Changing a minibinder against a LysM domain-containing protein

The target was a LysM domain-containing protein from Gammaproteobacteria.

Target sequence: MQNSNTSQQKISHIVKSGDTLWDIARKYKISTKQLAKWNGMAPGDMLHPGKTLVVWQESGVTSGVTKKLTYTVRNGDSLSLIASKFNVKVSDIGKWNSLNTKRYLQPGQKLKLYVDVTRLNASS

Starting minibinder: SDEEALREIRRLLRRARREPDDEELLKELMMKMYQMFGDADDVDEAEGYIMKYLDKGRNRKNLRKALDILQRLVDRQ

A model of the two together, with the target as the first chain:
Amino acid sequence: MQNSNTSQQKISHIVKSGDTLWDIARKYKISTKQLAKWNGMAPGDMLHPGKTLVVWQESGVTSGVTKKLTYTVRNGDSLSLIASKFNVKVSDIGKWNSLNTKRYLQPGQKLKLYVDVTRLNASS
Amino acid sequence: SDEEALREIRRLLRRARREPDDEELLKELMMKMYQMFGDADDVDEAEGYIMKYLDKGRNRKNLRKALDILQRLVDRQ
Repeated sequence: MQNSNTSQQKISHIVKSGDTLWDIARKYKISTKQLAKWNGMAPGDMLHPGKTLVVWQESGVTSGVTKKLTYTVRNGDSLSLIASKFNVKVSDIGKWNSLNTKRYLQPGQKLKLYVDVTRLNASS
Repeated sequence: SDEEALREIRRLLRRARREPDDEELLKELMMKMYQMFGDADDVDEAEGYIMKYLDKGRNRKNLRKALDILQRLVDRQ
């Protein structure tokens, strides 16, 4: 009804053998409780392969939601860790910064990141 | 039975402290906690810390906080 600038997208997830609500919730970065609620289930309920689950995700980005950041590499960082932190691909970091992904990062090195701020989880 | 379920949960809690990198173990623990306690706020809170541990740099403080929450819930039984 609301939030024409931020839309939710309905995703139909088909349960595979061995899936649990926990697996699917983690895949879509939602809580198990929320996923269960959308599907009229309890969080501990068993899933049968072939069942279709409804997942609601924010898929829309408003104008300007991709933000350029300059990140200063710290001791112990890797491209993989930085990519996970900002929800971007390692290959994209390489492209944006003309990096060979095999090389070590230097502390103090500055990286350009183009980050979708609507996907950043500020709580940690 | 509830007693059998609690015994298994206590076993999983002990194993999770010893094997913090075993994601399947943490998953099994959380599913059994939801089966035993439903959507209780403590279980949901602990899930949040476990997801943070697994997905955001494996900070052991987050795992410890989750396991302590679950342990206290189990110990009240």

All structures and binding effects described here were computed, and none were measured.

The first candidate changed binder lysine 27 to tyrosine, glutamate 47 to leucine and methionine 51 to tyrosine. Lys27, in helix 2, had lain against target Thr20 and Trp22 and formed a salt bridge with Asp23. In helix 3, Glu47 had hydrogen-bonded to target Thr32, and Met51 had touched Trp22 and Arg26. Under this variant, interaction was predicted to be strongly disfavoured. No reliable pose emerged. Losing the salt bridge and hydrogen bonds may have mattered, but the mutations could not be judged separately.

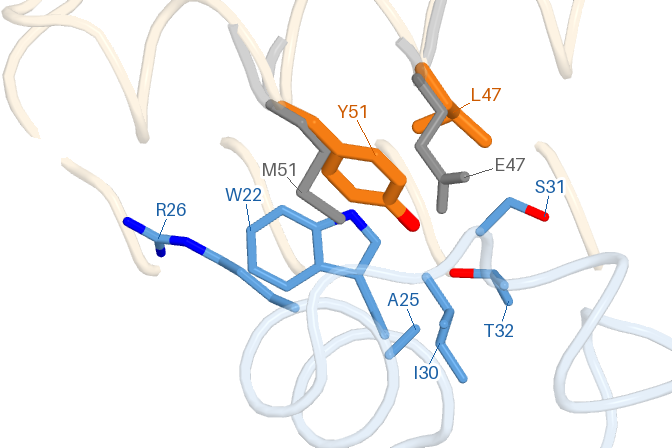
Methionine 51 to tyrosine and glutamate 47 to leucine, overlaid on the earlier pose near target Trp22, Arg26 and Thr32, with old side chains gray, new ones orange and target residues blue. Here and below, any dashes link polar atoms that lie close in one sampled model; the text counts only contacts that most of the models share.

The next candidate changed glutamine 35 to threonine in helix 2, where the glutamine had hydrogen-bonded to the backbone of target Gly44. Following this mutation, the binder was expected to hold about as tightly as the parent sequence (the best design so far), which was kept. The shorter threonine only grazed Gly44, and binder Asp39 lost touch with target Pro43, so neither contact seemed essential.

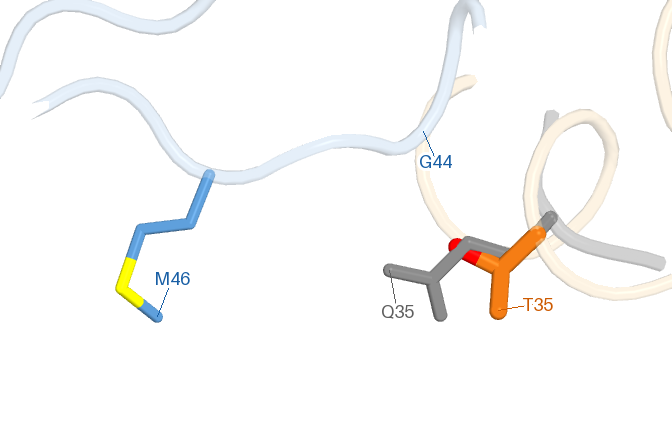
Glutamine 35 to threonine, beside target Gly44 and Met46.

Lysine 27 to threonine, methionine 30 to isoleucine and methionine 31 to tyrosine came together in helix 2. The lysine had paired with target Asp23, Met30 had rested against Trp22, and Met31 against Thr20 and Gly44. In silico, the set lowered affinity sharply and was dropped. The binder could not be placed with confidence. The missing positive charge and the bulky tyrosine were both possible causes.

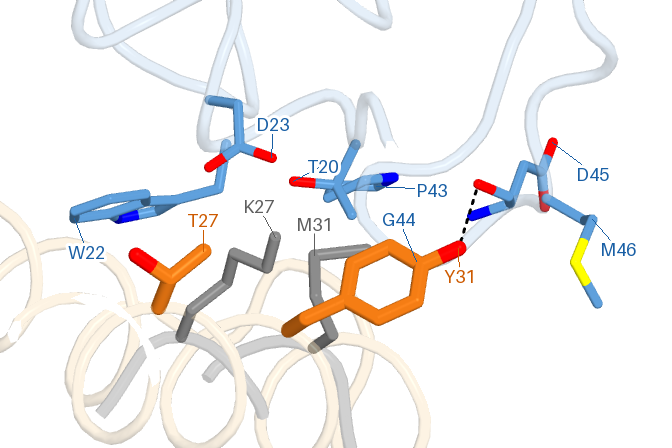
Methionine 31 to tyrosine and lysine 27 to threonine, near target Thr20, Trp22, Asp23 and Gly44.

Another candidate combined glutamate 23 to proline in helix 2 with leucine 54 to lysine and aspartate 55 to glutamate in helix 3. All had met target Arg26, the acids through salt bridges and the leucine through packing. Interaction was predicted to be disfavoured under this variant, and its pose was uncertain. Removing an acid and adding a lysine plausibly made the surface less welcoming to arginine, and proline can also disturb a helix.

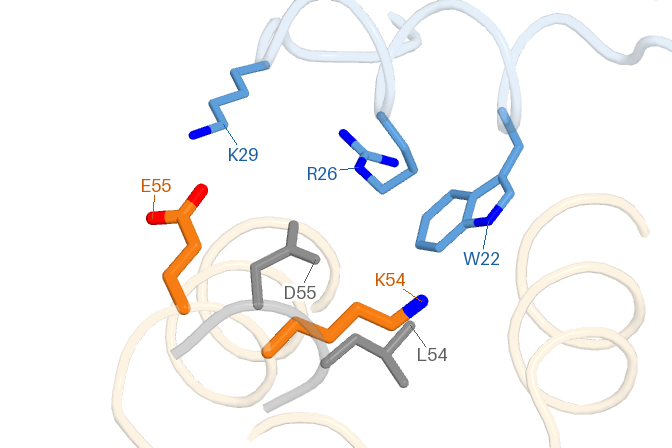
Aspartate 55 to glutamate and leucine 54 to lysine, near target Trp22, Arg26 and Lys29.

Methionine 51 to leucine was tried alone, at the position touching target Trp22 and Arg26. Following the swap, the binder was predicted to bind less tightly, so the parent sequence stayed. There was no dependable pose to inspect. Both residues are hydrophobic, so shape probably mattered: the shorter, branched leucine may have fitted poorly against these long target side chains.

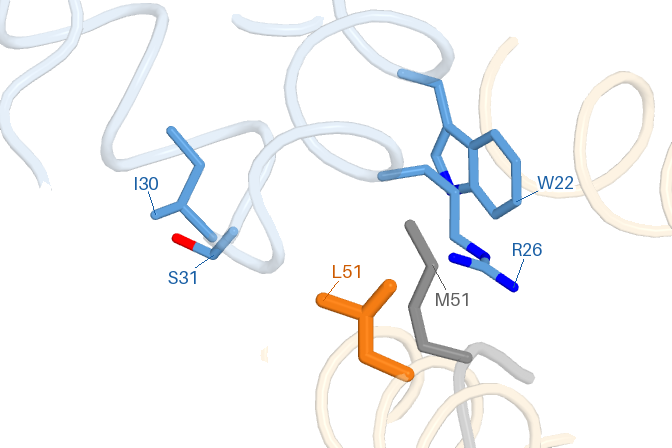
Methionine 51 to leucine, with target Trp22, Arg26, Ile30 and Ser31.

Aspartate 39 to valine altered the loop between helices 2 and 3, where the aspartate had touched target Lys33 and Pro43. In silico, this lowered affinity and was not kept. The binding mode was unresolved, but valine branches close to the backbone and may have been awkward in this turn.

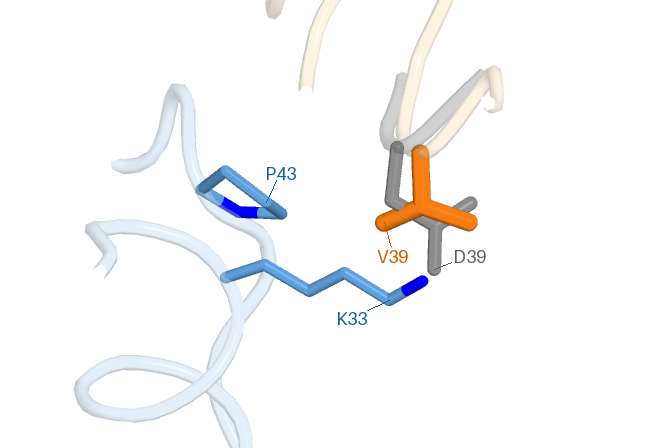
Aspartate 39 to valine, beside target Lys33 and Pro43.

Methionine 31 to glutamine replaced the helix 2 side chain that had lain against target Thr20 and Gly44. Under this variant, interaction was predicted to be favoured, and it became the parent sequence. The glutamine merely brushed Trp22, so its contacts did not explain the gain. A polar amide may simply have suited the neighbouring target loops better.

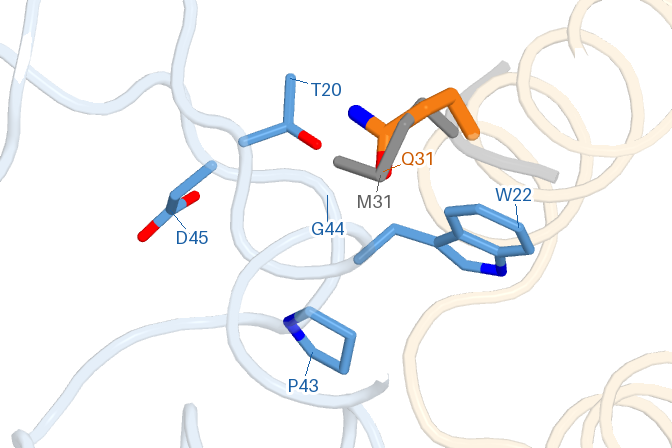
Methionine 31 to glutamine, near target Thr20, Trp22 and Gly44.

On that background came methionine 51 to phenylalanine, again at the site against target Trp22 and Arg26. Following this mutation, the binder was expected to bind more tightly, and the change was carried forward. The ring kept both partners and also reached target Ala25, while binder Gln31 gained a hydrogen bond to the Gly44 backbone. A broad, flat ring probably covered this patch better than methionine or leucine, and aromatic faces generally pair well with tryptophan and arginine.

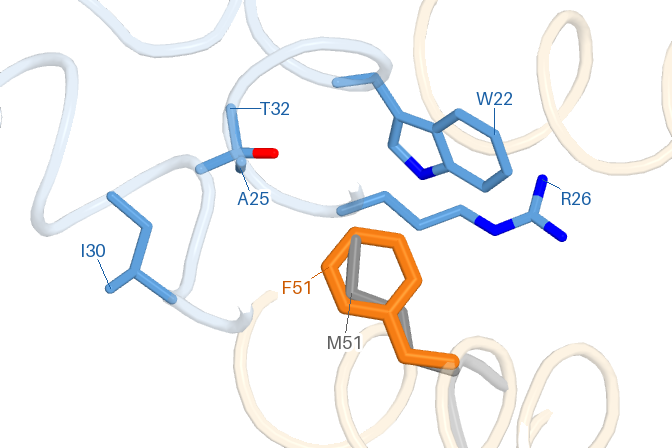
Methionine 51 to phenylalanine, with target Trp22, Ala25 and Arg26.

Aspartate 44 to glutamate lengthened a helix 3 acid that had touched target Lys33. In silico, affinity was essentially unaltered, and the parent sequence stood. The glutamate formed a salt bridge with Lys33 and a hydrogen bond with target Ser31, which binder Glu47 now touched too. However, binder Gln31 lost its bond to Gly44, so gains and losses may have cancelled.

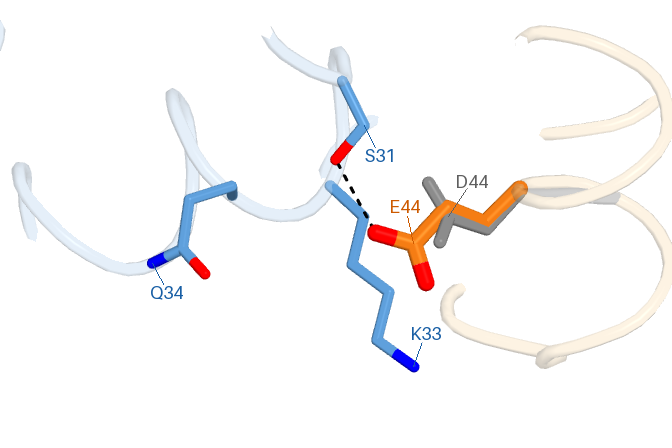
Aspartate 44 to glutamate, with the old binder overlaid on the new pose, near target Ser31, Lys33 and Gln34.

Aspartate 44 to glutamate, beside target Lys33, was then combined with aspartate 2 to phenylalanine in helix 1 and methionine 36 to alanine in helix 2. Neither Asp2 nor Met36 had touched the target consistently. Interaction under this variant was predicted to be about the same, and it was not adopted. The contacts shifted just as with Glu44 alone, and the other new residues stayed out of the interface, apparently adding little.

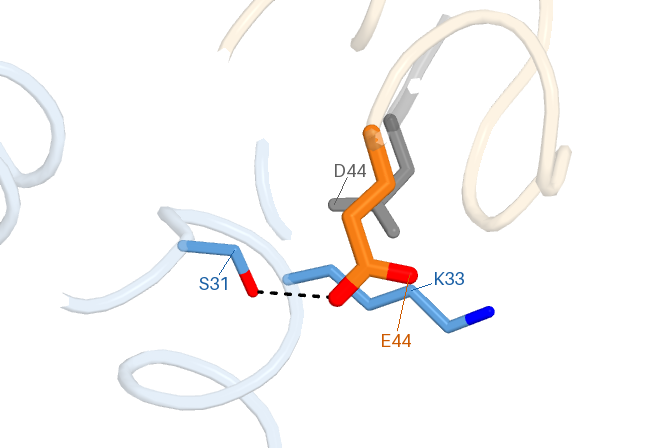
Aspartate 44 to glutamate, beside target Ser31 and Lys33.

Glutamine 35 to arginine changed a residue that by now only skimmed target Gly44. Following it, the binder was predicted to bind about as tightly as the parent sequence, which remained in place. The arginine was equally peripheral, and binder Gln31 lost its bond to Gly44. As with threonine, position 35 seemed to matter little.

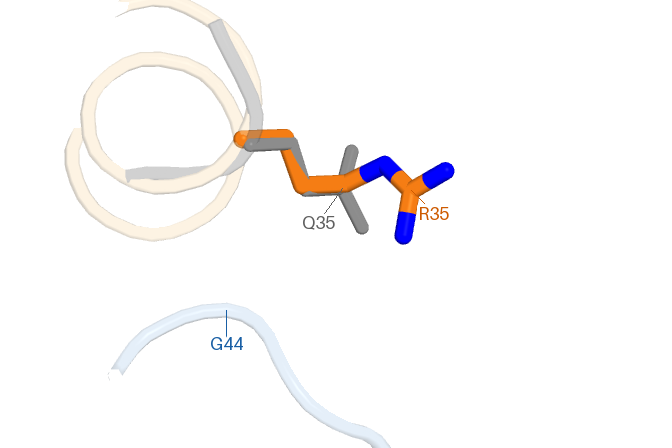
Glutamine 35 to arginine, beside target Gly44.

Aspartate 44 to lysine reversed the charge of the binder residue touching target Lys33. In silico, this lowered affinity greatly and was discarded. The new lysine lay against target Ser31 and no longer met Lys33. Binder Gln31 lost its hydrogen bond, but that had also happened with glutamate at no net cost. The likelier cause was replacing an attraction to Lys33 with a repulsion.

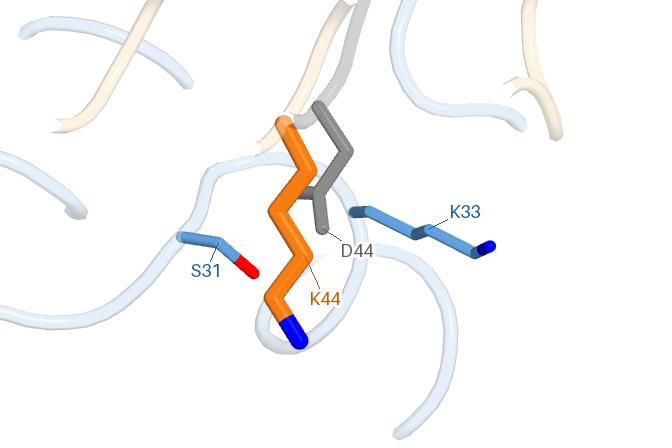
Aspartate 44 to lysine, near target Ser31 and Lys33.

A further candidate changed glutamate 23 to leucine, lysine 27 to valine and glutamine 31 to glutamate. The old residues had formed salt bridges with target Arg26 and Asp23 and a hydrogen bond with the Gly44 backbone, respectively. Under this variant, interaction was predicted to be heavily disfavoured, and no trustworthy pose was found. Leucine and valine cannot form salt bridges, and the added acid may have been unwelcome near target Asp23 and Asp45, though no single cause was isolated.

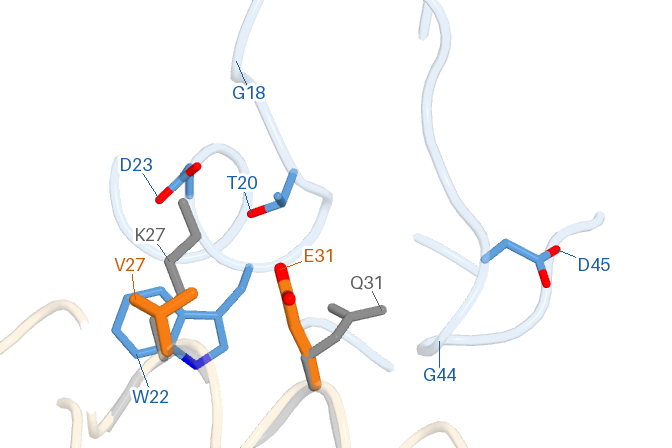
Lysine 27 to valine and glutamine 31 to glutamate, overlaid on the earlier pose near target Trp22, Asp23, Gly44 and Asp45.

Glutamine 35 to tyrosine, glutamate 47 to serine and aspartate 55 to glutamate were tried together. Gln35 had grazed target Gly44, Glu47 had touched Trp22 and bonded to both the side chain and backbone of Thr32, and Asp55 had paired with Arg26. Following these mutations, the binder was expected to bind far less tightly, and none was kept. Tyr35 remained peripheral and Glu55 kept the salt bridge, but Ser47 bonded to target Trp22 instead of Thr32, and neighbouring contacts rearranged. Losing the hold on Thr32 was the leading suspect, although serine was never tested alone.

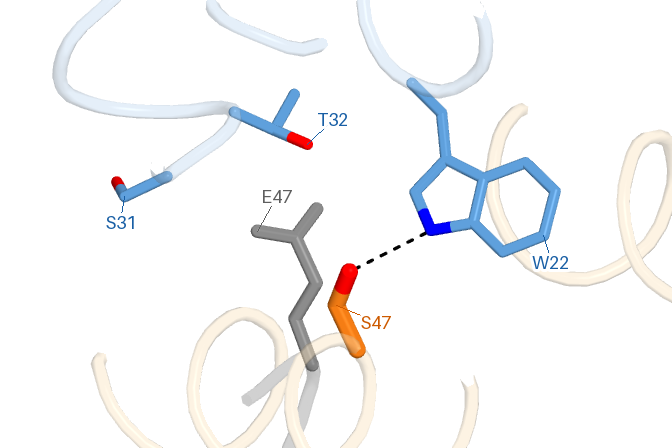
Glutamate 47 to serine, near target Trp22, Ser31 and Thr32.

Glutamate 47 to proline changed only that partner of target Thr32 and Trp22. In silico, affinity fell steeply, and the parent sequence was retained. The complex could not be modelled with confidence. Proline cannot make the glutamate's hydrogen bonds and probably distorted helix 3 as well, so the result could reflect folding as much as lost contacts.

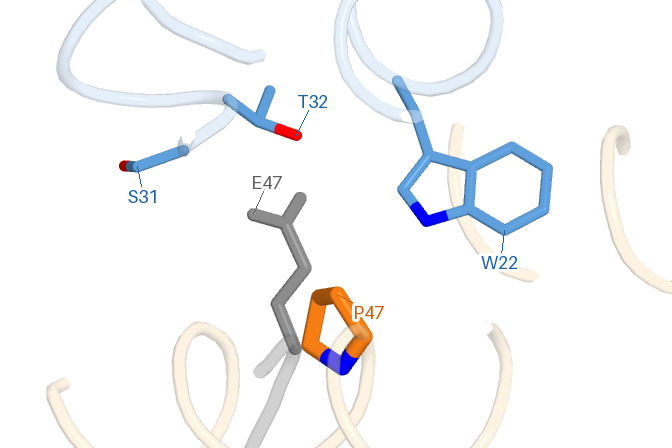
Glutamate 47 to proline, near target Trp22, Ser31 and Thr32.

The following candidate combined glutamate 24 to arginine, aspartate 39 to glycine, aspartate 44 to glutamate and asparagine 59 to lysine. Asp39 had touched target Pro43 and Lys33, bonding to the latter through its own backbone, and Asp44 had also touched Lys33. Glu24 in helix 2 and Asn59 in a loop had no lasting target contacts. Under this variant, interaction was predicted to be favoured, and it became the parent sequence.

Gly39 kept the backbone bond, Glu44 again engaged target Ser31 and Lys33 while binder Gln31 lost its bond, and Arg24 and Lys59 stayed clear. Flexible glycine may have suited the turn where valine had not. Glu44 alone had made no net difference, however, and the gain could not be assigned to any one mutation.

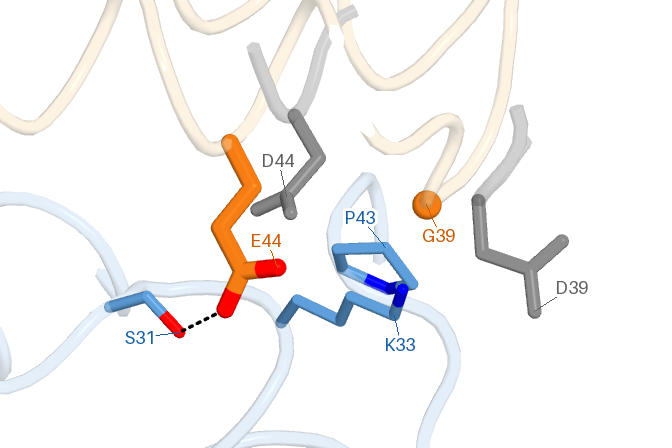
Aspartate 44 to glutamate and aspartate 39 to glycine, with target Ser31, Lys33 and Pro43.

Aspartate 41 to alanine, glutamate 44 to alanine and phenylalanine 51 to tyrosine all fell in helix 3. The acids had formed salt bridges with target Lys33, and Phe51 had covered Trp22, Ala25 and Arg26. Following these changes, the binder was predicted to bind much less tightly, and they were dropped. No credible pose was obtained. Stripping the acids from around Lys33 was a plausible cause, but the tyrosine's hydroxyl may also have crowded the site.

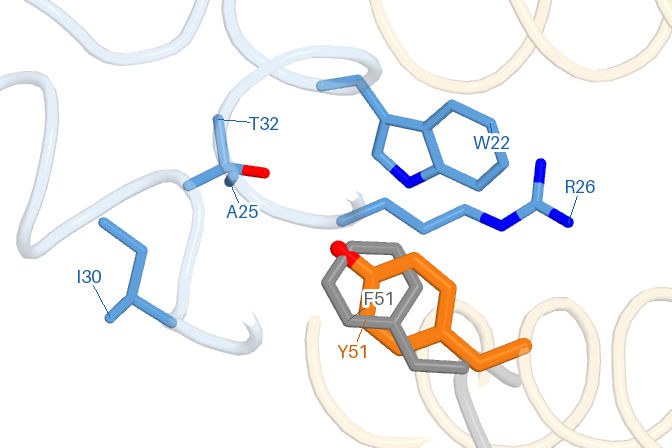
Phenylalanine 51 to tyrosine, with target Trp22, Ala25 and Arg26.

Methionine 30 to threonine and glutamine 35 to arginine were combined with aspartate 68 to asparagine in helix 4. Met30 had rested against target Trp22 and Gln35 against Gly44, while Asp68 had no persistent contact. In silico, the set raised affinity and was carried forward. Thr30 still touched Trp22, Arg35 only skimmed Gly44, and Asn68 stayed outside the interface. These contacts did not explain the improvement, and arginine alone had been neutral on an earlier parent sequence.

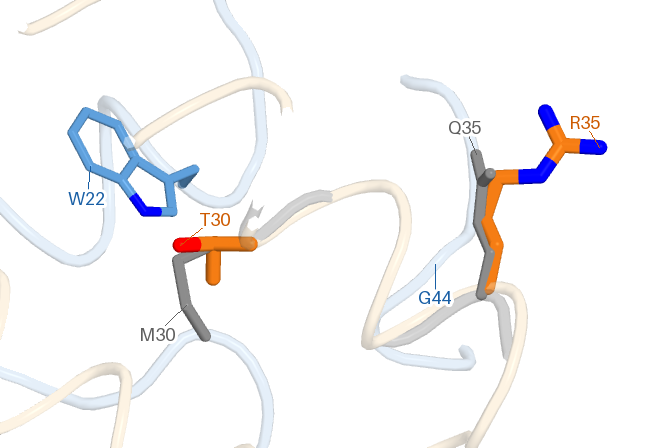
Glutamine 35 to arginine and methionine 30 to threonine, near target Gly44 and Trp22.

That candidate was the best overall, with a confidently modelled interface and much stronger predicted binding than the starting design.

Final sequence: SDEEALREIRRLLRRARREPDDERLLKELTQKMYRMFGGADDVEEAEGYIFKYLDKGRKRKNLRKALNILQRLVDRQ

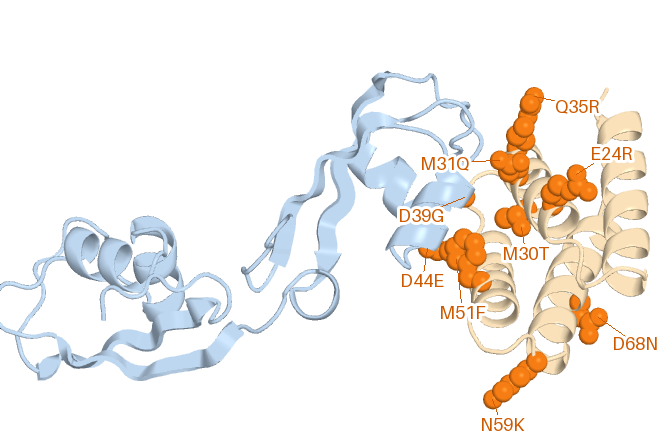
The whole final complex, with the target pale blue, the binder pale orange and side chains that differ from the start as orange spheres.

The predictions favoured a binder that surrounded target Trp22 and matched the charges nearby. Phenylalanine suited binder position 51, against Trp22, Ala25 and Arg26, with Lys27, Thr30 and Leu54 also meeting the tryptophan and Tyr34 lying against target Thr32 and Pro43. Binder Glu47 held target Thr32 by hydrogen bonds, and every candidate that replaced it fared far worse. Acids at binder positions 41 and 44 faced target Lys33, acids at 23 and 55 faced Arg26, and binder Lys27 paired with Asp23, although of these charges only position 44 was tested alone.

At the edges, the predictions preferred glutamine to methionine at binder position 31, accepted glycine at 39 and were largely indifferent to threonine or arginine at 35. They argued against lysine at 44, proline at 47, leucine at 51 and valine at 39, and against combinations that removed the salt bridges.